Mutating a nanobody against a Providencia fimbrial protein

The target was a fimbrial-type adhesion domain-containing protein from Providencia.

Target sequence: MEKKQLRAQLCVRAGMMITLLAAPLSALAVQATFSGTLIGNSPCVVNDNDPIEVDFGDVLIRDVQGQEGSQYSRDVPYTIDCENANTSDAMNLRIGGTPTSWDGYLLRTSKANLGLQFYVDGRIYELNDDYSFSYGYEPTITVAPEGSDSLSDNDDGFFYATASLTVEYQ

Starting nanobody, numbered sequentially along the chain: EVQLVESGGGLVQPGRSLTLSCAASGFEIEYYRNGWYRQAPGKQRELVAAIRIRSTKYADSVKGRFTISRDNAKNSIYLQMNSLRPEDTALYYCAATVYVDGKLSTYWGQGTQVTVSS

Backbone model:
């Protein structure tokens, strides 16, 4: 193999010639070129880079004061697209954010006494942990509000929280 | 079906110890939040202790005296109550928040009575 054909001035000396081949060409002297680009794993796109929005509606303080508000749980809809991933490729999912000051499992909300508990594939999830899954078998995500013992009527009003959802190859 | 069955309650003198047990069935306790709650007559039910995969949590009134633990092989949760006081008198409930049939719900046991009196 190793002969890059064509650069053959010496063939010219043989009078045969360059000509023989200026083009990769006719008969039996066809040069073939093989090329490609080696790439690493493609990045994954989560939810088409669109924000994921979850609205709990009205949450009664008495239902979450000092306890889990499981009746207010909501599914977190999301999609992933990992262009070059194969079904069953090993992946990590992580829900990232700032935890509450009183409970490291819970995502901090705009109300200091109110946090959010995540569940992944129905199992309790500690914020900022890596959760292993197989591409094509994406886990479900559920979220529920939970208040500290200090949550009171003084905390009423609109609340919000933000978190990141990250998917990576293992 | 999810079931939680408490046992180990009774009448004890102040300063003594008692161990409560909660046998769970219908789910694996390792993967969910489990807890002990108590309700004294005329009062609201309150959290006593909770356990998750890598953390425990205690009400301030029992911290340092009570210890929650679990045995995943027996699918059971325990509450070791030391240095019992009359104000610990209550009906004690085991509870778990469990995802079953696409729904997250909190399940409760029937309760076991603890009475602390001289």
């Amino acid at each position: 193999m190793e002969k890059k054909q064509l650069r053959a001035q010496l063939c010219v000396r043989a009078g045969m010639m360059i000509t023989l081949l200026a083009a990769p060409l006719s008969a039996l002297a066809v040069q073939a070129t093989f090329s490609g680009t080696l790439i690493g794993n493609s990045p994954c796109v989560v939810n088409d880079n669109d924000p994921i929005e979850v609205d709990f509606g009205d949450v009664l303080i008495r239902d979450v004061q000092g306890q889990e508000g499981s009746q207010y749980s909501r599914d977190v809809p999301y999609t992933i697209d990992c262009e070059n991933a194969n079904t069953s490729d090993a992946m990590n999912l992580r829900i990232g954010g700032t935890p509450t000051s009183w409970d490291g499992y819970l995502l901090r909300t705009s109300k200091a006494n109110l946090g959010l508990q995540f569940y992944v594939d129905g199992r309790i999830y500690e914020l900022n942990d890596d959760y292993s899954f197989s591409y094509g078998y994406e886990p479900t995500i559920t979220v529920a509000p939970e208040g500290s013992d200090s949550l009171s009527d003084n905390d009423d009003g609109f609340f919000y929280a933000t978190a990141s959802l990250t998917v990576e190859y293992q | 079906e999810v079931q939680l069955v408490e046992s180990g309650g009774g009448l004890v003198q102040p300063g003594r110890s008692l161990t409560l047990s909660c046998a769970a069935s219908g789910f694996e306790i390792e993967y969910y939040r489990n807890g002990w709650y108590r309700q004294a007559p005329g009062k609201q039910r309150e959290l006593v202790a909770a356990i998750r995969i890598r953390s425990t949590k205690y009400a301030d009134s029992v911290k340092g005296r009570f210890t929650i633990s679990r045995d995943n092989a027996k699918n059971s949760i325990y509450l070791q109550m030391n240095s019992l006081r009359p104000e610990d008198t209550a009906l004690y409930y085991c509870a778990a928040t469990v995802y079953v049939d696409g729904k997250l719900s909190t399940y409760w046991g029937q309760g076991t009575q603890v009475t602390v009196s001289s």

All structures and outcomes here were computed rather than measured, so every statement about binding is a prediction.

The first trial, R54N+L104Y, ranked far lower than the starting design. In the binder's CDR2 loop, Arg54 had formed salt bridges with target Glu126 and Asp129 and a backbone hydrogen bond to target Tyr105. In CDR3, Leu104 had rested against target Ser70, Ser73 and Tyr119. The mutant could not be placed reliably on the target. Lost charge or added bulk may have been responsible, but the pairing left them inseparable.

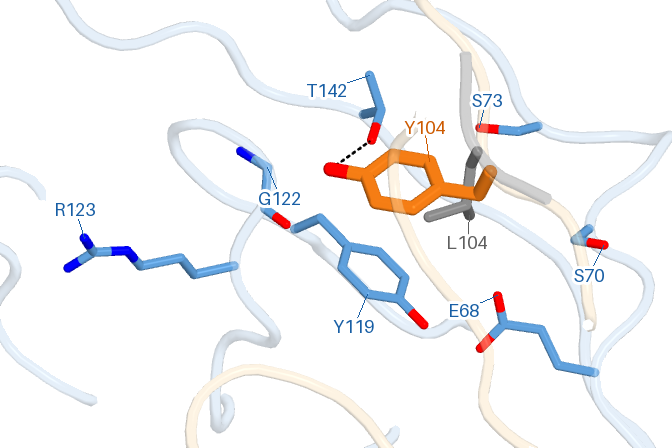
L104Y near target Ser70, Ser73 and Tyr119, with the old side chain gray, the new one orange and target residues blue. Only one of the repeated predictions is pictured each time, with dashes for its possible hydrogen bonds; a bond that most other predictions lack is treated as absent in the text.

R52H, in CDR2, was computed to be strongly unfavorable. Binder Arg52 had made a salt bridge with target Asp103, hydrogen-bonded to target Gln117 and lain against target Tyr105 and Ile124. With histidine, no dependable binding arrangement emerged. Being shorter and mostly neutral, it probably could not replace arginine beside the acid.

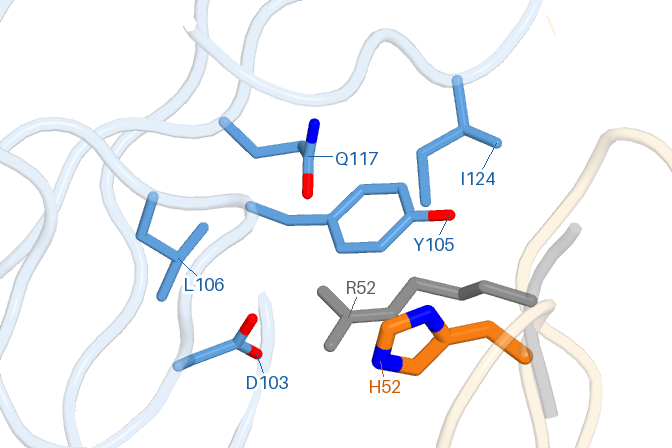
R52H among target Asp103, Tyr105, Gln117 and Ile124.

R33N+R54H left the ranking about level, and the starting design remained the running best. In CDR1, Asn33 gave up arginine's salt bridge to target Glu146 but hydrogen-bonded to target Glu68. Binder His54 traded the bridges to target Glu126 and Asp129 for a hydrogen bond to target Asp103 and packing with target Tyr105. Elsewhere, binder Lys57 gained a salt bridge to target Asp149, while binder Arg52 lost contacts. Gains and losses apparently balanced.

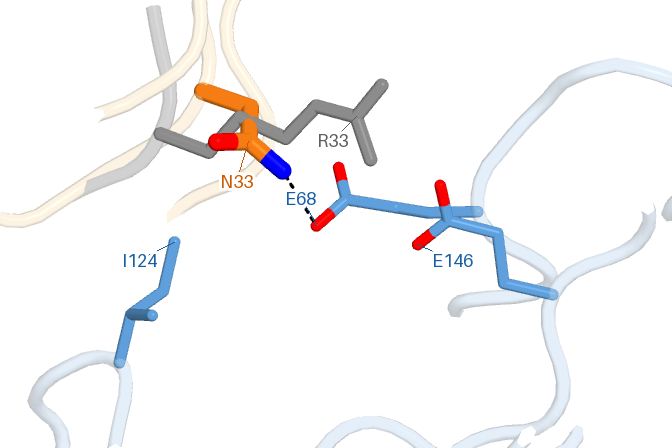
R33N beside target Glu68, Ile124 and Glu146.

With Y31T, in CDR1, the modelled interaction got much weaker. Binder Tyr31 had leaned on target Arg123 while its backbone hydrogen-bonded to that of target Ile124. The mutant's placement was uncertain, but a small, branched threonine would plausibly cover the arginine less well than a flat ring.

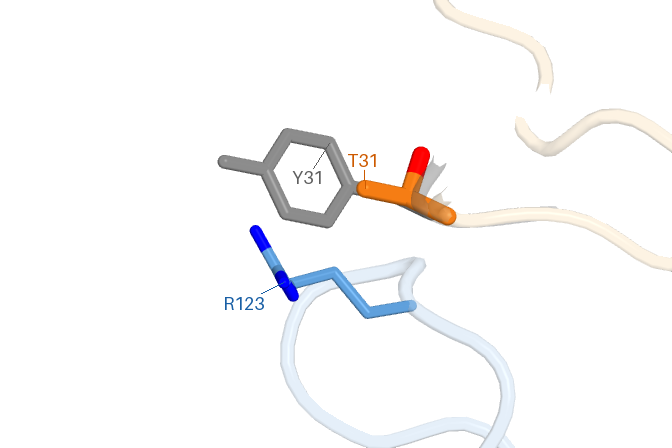
Y31T next to target Arg123.

Y99Q, in CDR3, ranked lower. Binder Tyr99 had covered target Gly122, where the absence of a side chain lets a partner approach the backbone closely. Flexible, polar glutamine may have suited that surface poorly, although the model was too uncertain to show its contacts.

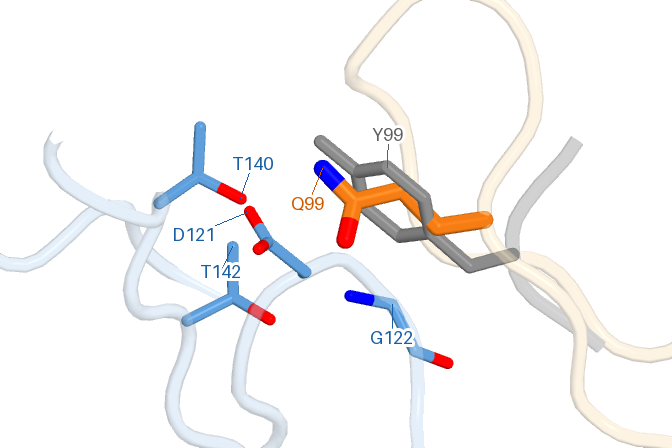
Y99Q near target Gly122 and Thr142.

K57R, in CDR2, was computed to be strongly favorable and became the running best. Binder Lys57 had only grazed target Trp102 and Glu146, whereas arginine settled against the tryptophan, perhaps because its flat, charged end suits an aromatic ring. Binder Arg33 and the framework residue Tyr37 also gained hydrogen bonds to the backbone of target Gly66, and Arg33 now packed with target Glu146.

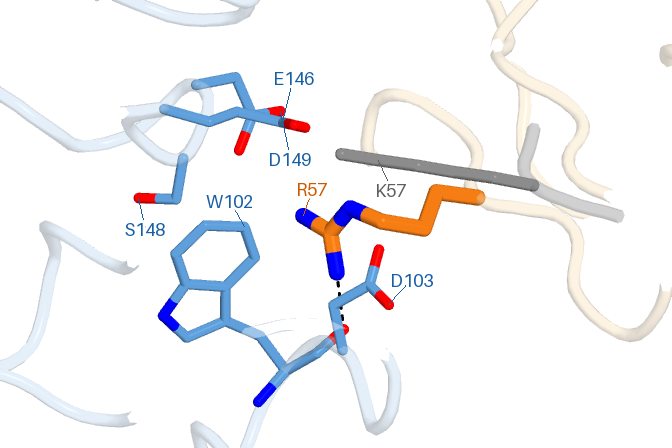
K57R near target Trp102, Asp103 and Glu146.

T97I, in CDR3, ranked far below the new running best. Both side chains contacted target Glu68, but the mutant lost the hydrogen bonds from binder Tyr32 and Arg33 to the target backbone at Gly122 and Gly66, respectively, along with Arg33's packing against target Glu146. The larger isoleucine may have nudged CDR1 out of position.

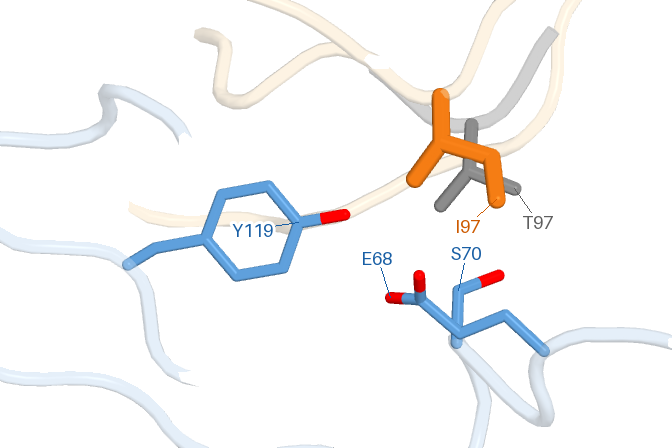
T97I beside target Glu68, Ser70 and Tyr119.

Y31V made the modelled interaction much weaker. Binder Val31 kept both the contact with target Arg123 and the backbone bond to target Ile124, yet its neighbors Tyr32 and Arg33 lost their hydrogen bonds to the target backbone. Together with the threonine result, this suggested that a small, branched side chain could not seat the loop as tyrosine did.

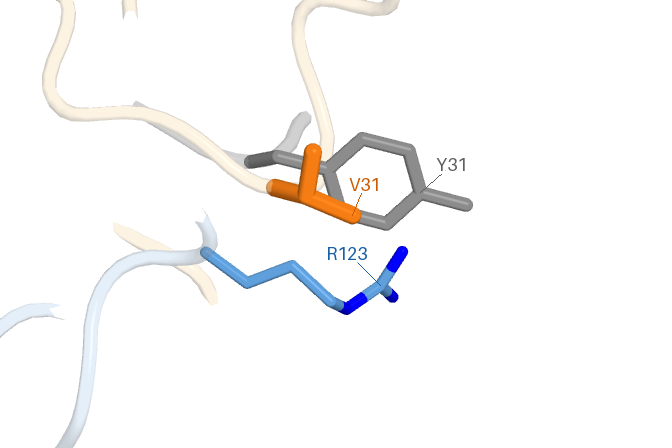
Y31V next to target Arg123.

Y99S was computed to be very unfavorable. In the running best, binder Tyr99 spanned target Gly122 and Thr142, while serine reached only the glycine. Hydrogen bonds from binder Tyr32, Arg33 and Tyr37 to the target backbone also disappeared. Like glutamine, serine probably offered too little nonpolar surface.

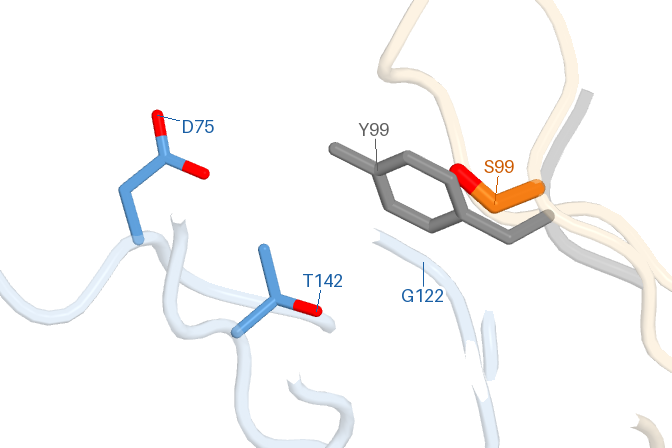
Y99S near target Asp75, Gly122 and Thr142.

Y32S, in CDR1, made no appreciable difference to the ranking and was not kept. Serine lost tyrosine's hydrogen bond to target Gly122 and merely brushed target Ile124. Binder Arg33 let go of target Gly66 but gained a salt bridge with target Glu68 and contact with Ile124, which may have compensated.

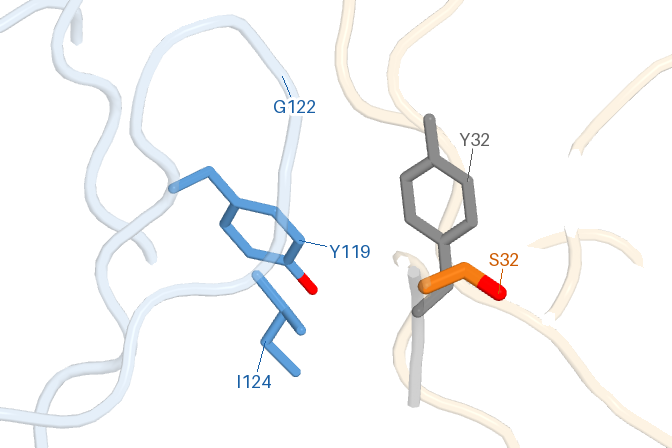
Y32S among target Tyr119, Gly122 and Ile124.

Y32L, at the same position, ranked lower. Leucine also lacked the bond to target Gly122 and hardly reached the surface. Binder Arg33 again met target Ile124, but without the new salt bridge, and both it and binder Tyr37 lost their bonds to target Gly66. Poorer compensation could explain the difference from serine.

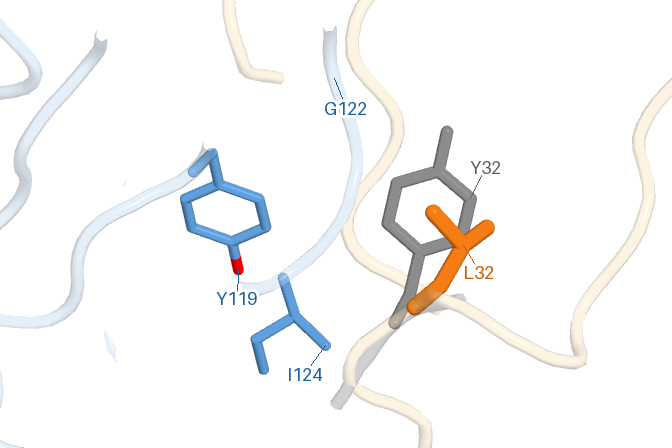
Y32L among target Tyr119, Gly122 and Ile124.

With T97I+Y99F, the modelled interaction got far weaker. Binder Ile97 still met target Glu68, and Phe99 kept tyrosine's contacts with target Gly122 and Thr142. The CDR1 losses matched those of T97I alone, so isoleucine may have been enough to explain the drop. The value of the tyrosine hydroxyl remained unresolved.

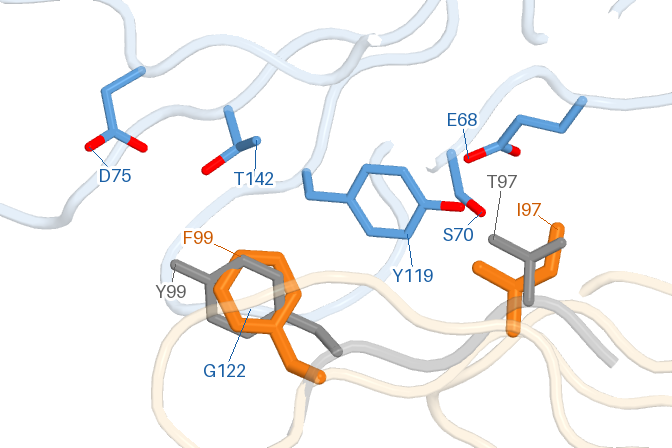
T97I+Y99F near target Glu68, Tyr119, Gly122 and Thr142.

R52K ranked far higher and joined K57R in the running best. Lysine made the same target contacts as arginine: salt bridges with Asp103 and Glu146, a hydrogen bond to Gln117, and packing against Tyr105 and Ile124. The contacts therefore did not explain the gain, though the contrast with histidine fitted a need for a long, positive side chain.

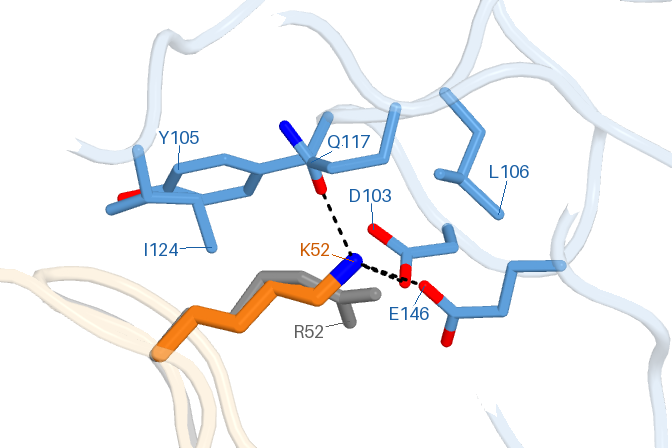
R52K among target Asp103, Tyr105, Gln117, Ile124 and Glu146.

R54M+R57K was computed to be unfavorable. Uncharged binder Met54 lost the bridges to target Glu126 and Asp129 and found no lasting partner. Binder Arg57 had by now bridged target Asp103 and Glu146 while lying against Trp102, and lysine kept only the Glu146 bridge. Either mutation could have contributed, and the second reversed an earlier gain.

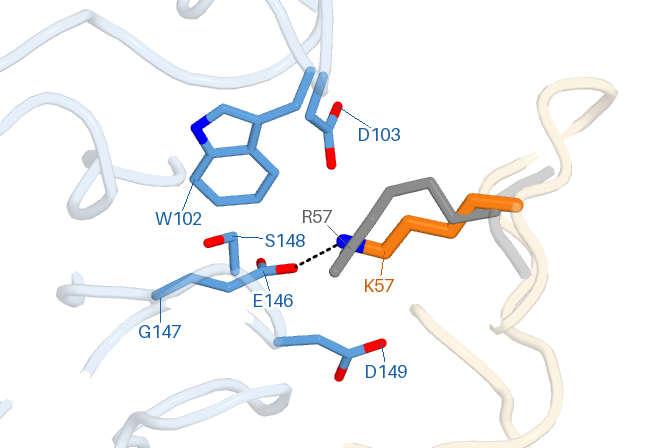
R57K near target Trp102, Asp103 and Glu146.

The modelled interaction got stronger with I53P+Y99I, and both mutations were carried forward. In CDR2, Pro53 stayed against target Ile124 and replaced isoleucine's backbone hydrogen bond to target Tyr105 with packing. Its ring may also have stiffened the loop. Binder Ile99 retained target Gly122 and Thr142 and added target Tyr119, while binder Tyr32 gained packing with Tyr119 and Gly122. A closer nonpolar fit was plausible, but neither mutation could be credited alone.

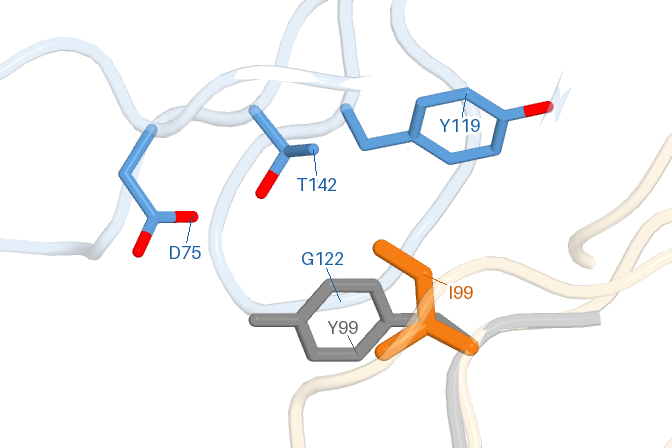
Y99I near target Tyr119, Gly122 and Thr142.

S105G, in CDR3, was computed to be roughly neutral and was not adopted. Both serine and glycine only skimmed target Ser70, so there was apparently little to lose by removing the side chain.

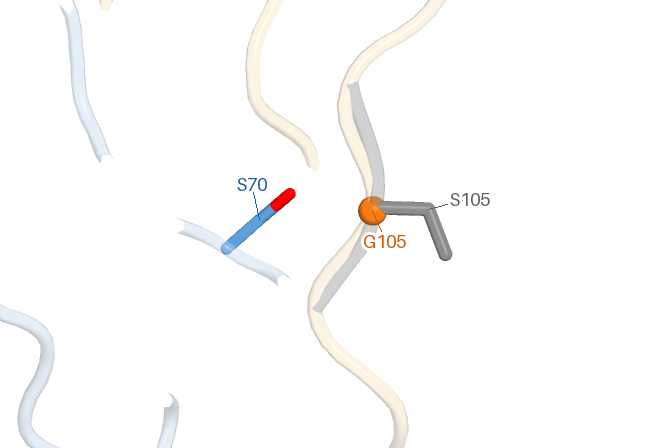
S105G beside target Ser70.

T97V ranked about the same as the running best, which stayed in place. Valine, close to threonine in size and shape, preserved the contact with target Glu68. This suggested that isoleucine's problem had been bulk rather than the missing hydroxyl, although the two were tried in different backgrounds.

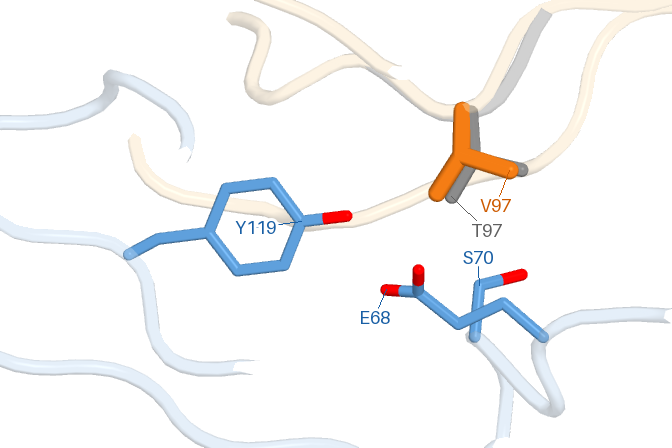
T97V beside target Glu68, Ser70 and Tyr119.

The best design overall carried R52K+I53P+K57R+Y99I. It ranked far higher than the start, and its interface was predicted with confidence.

Final sequence: EVQLVESGGGLVQPGRSLTLSCAASGFEIEYYRNGWYRQAPGKQRELVAAIKPRSTRYADSVKGRFTISRDNAKNSIYLQMNSLRPEDTALYYCAATVIVDGKLSTYWGQGTQVTVSS

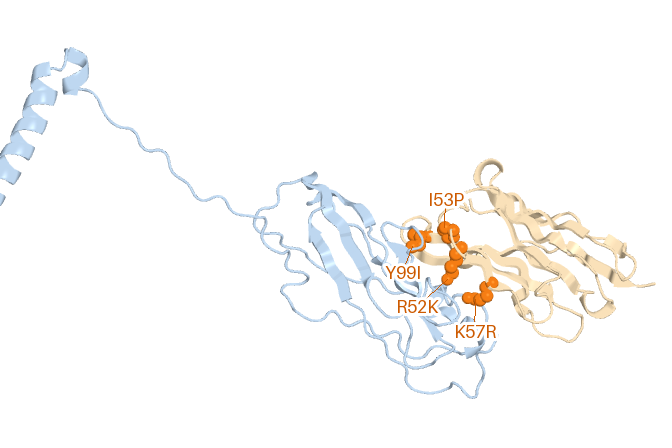
The final complex, with the target pale blue, the binder pale orange and the side chains that differ from the start as orange spheres.

Against this target, the predictions favored a positively charged CDR2 facing acidic and aromatic residues. Binder Lys52 and Arg57 shared target Asp103 and Glu146, and binder Arg54 reached target Glu126 and Asp129. Charge alone did not settle the choice: lysine ranked higher at 52, and arginine at 57 beside target Trp102. Arg54 was replaced only in paired mutations, one of them neutral, so its importance was less certain.

Around these charges, the preferred design had Tyr31 against target Arg123, Pro53 against target Tyr105 and Ile124, nonpolar Ile99 over target Tyr119, Gly122 and Thr142, and Leu104 beside target Ser70 and Tyr119. Binder position 97 suited a compact threonine or valine, while positions 32 and 105 tolerated serine and glycine, respectively.

The predictions argued against histidine at binder position 52, small branched residues at 31, leucine at 32, isoleucine at 97, and serine or glutamine at 99. They also generally favored keeping the hydrogen bonds from binder Tyr32, Arg33 and Tyr37 to the target backbone, since several lower-ranked designs lost some of these even when the mutated residue kept its own contacts.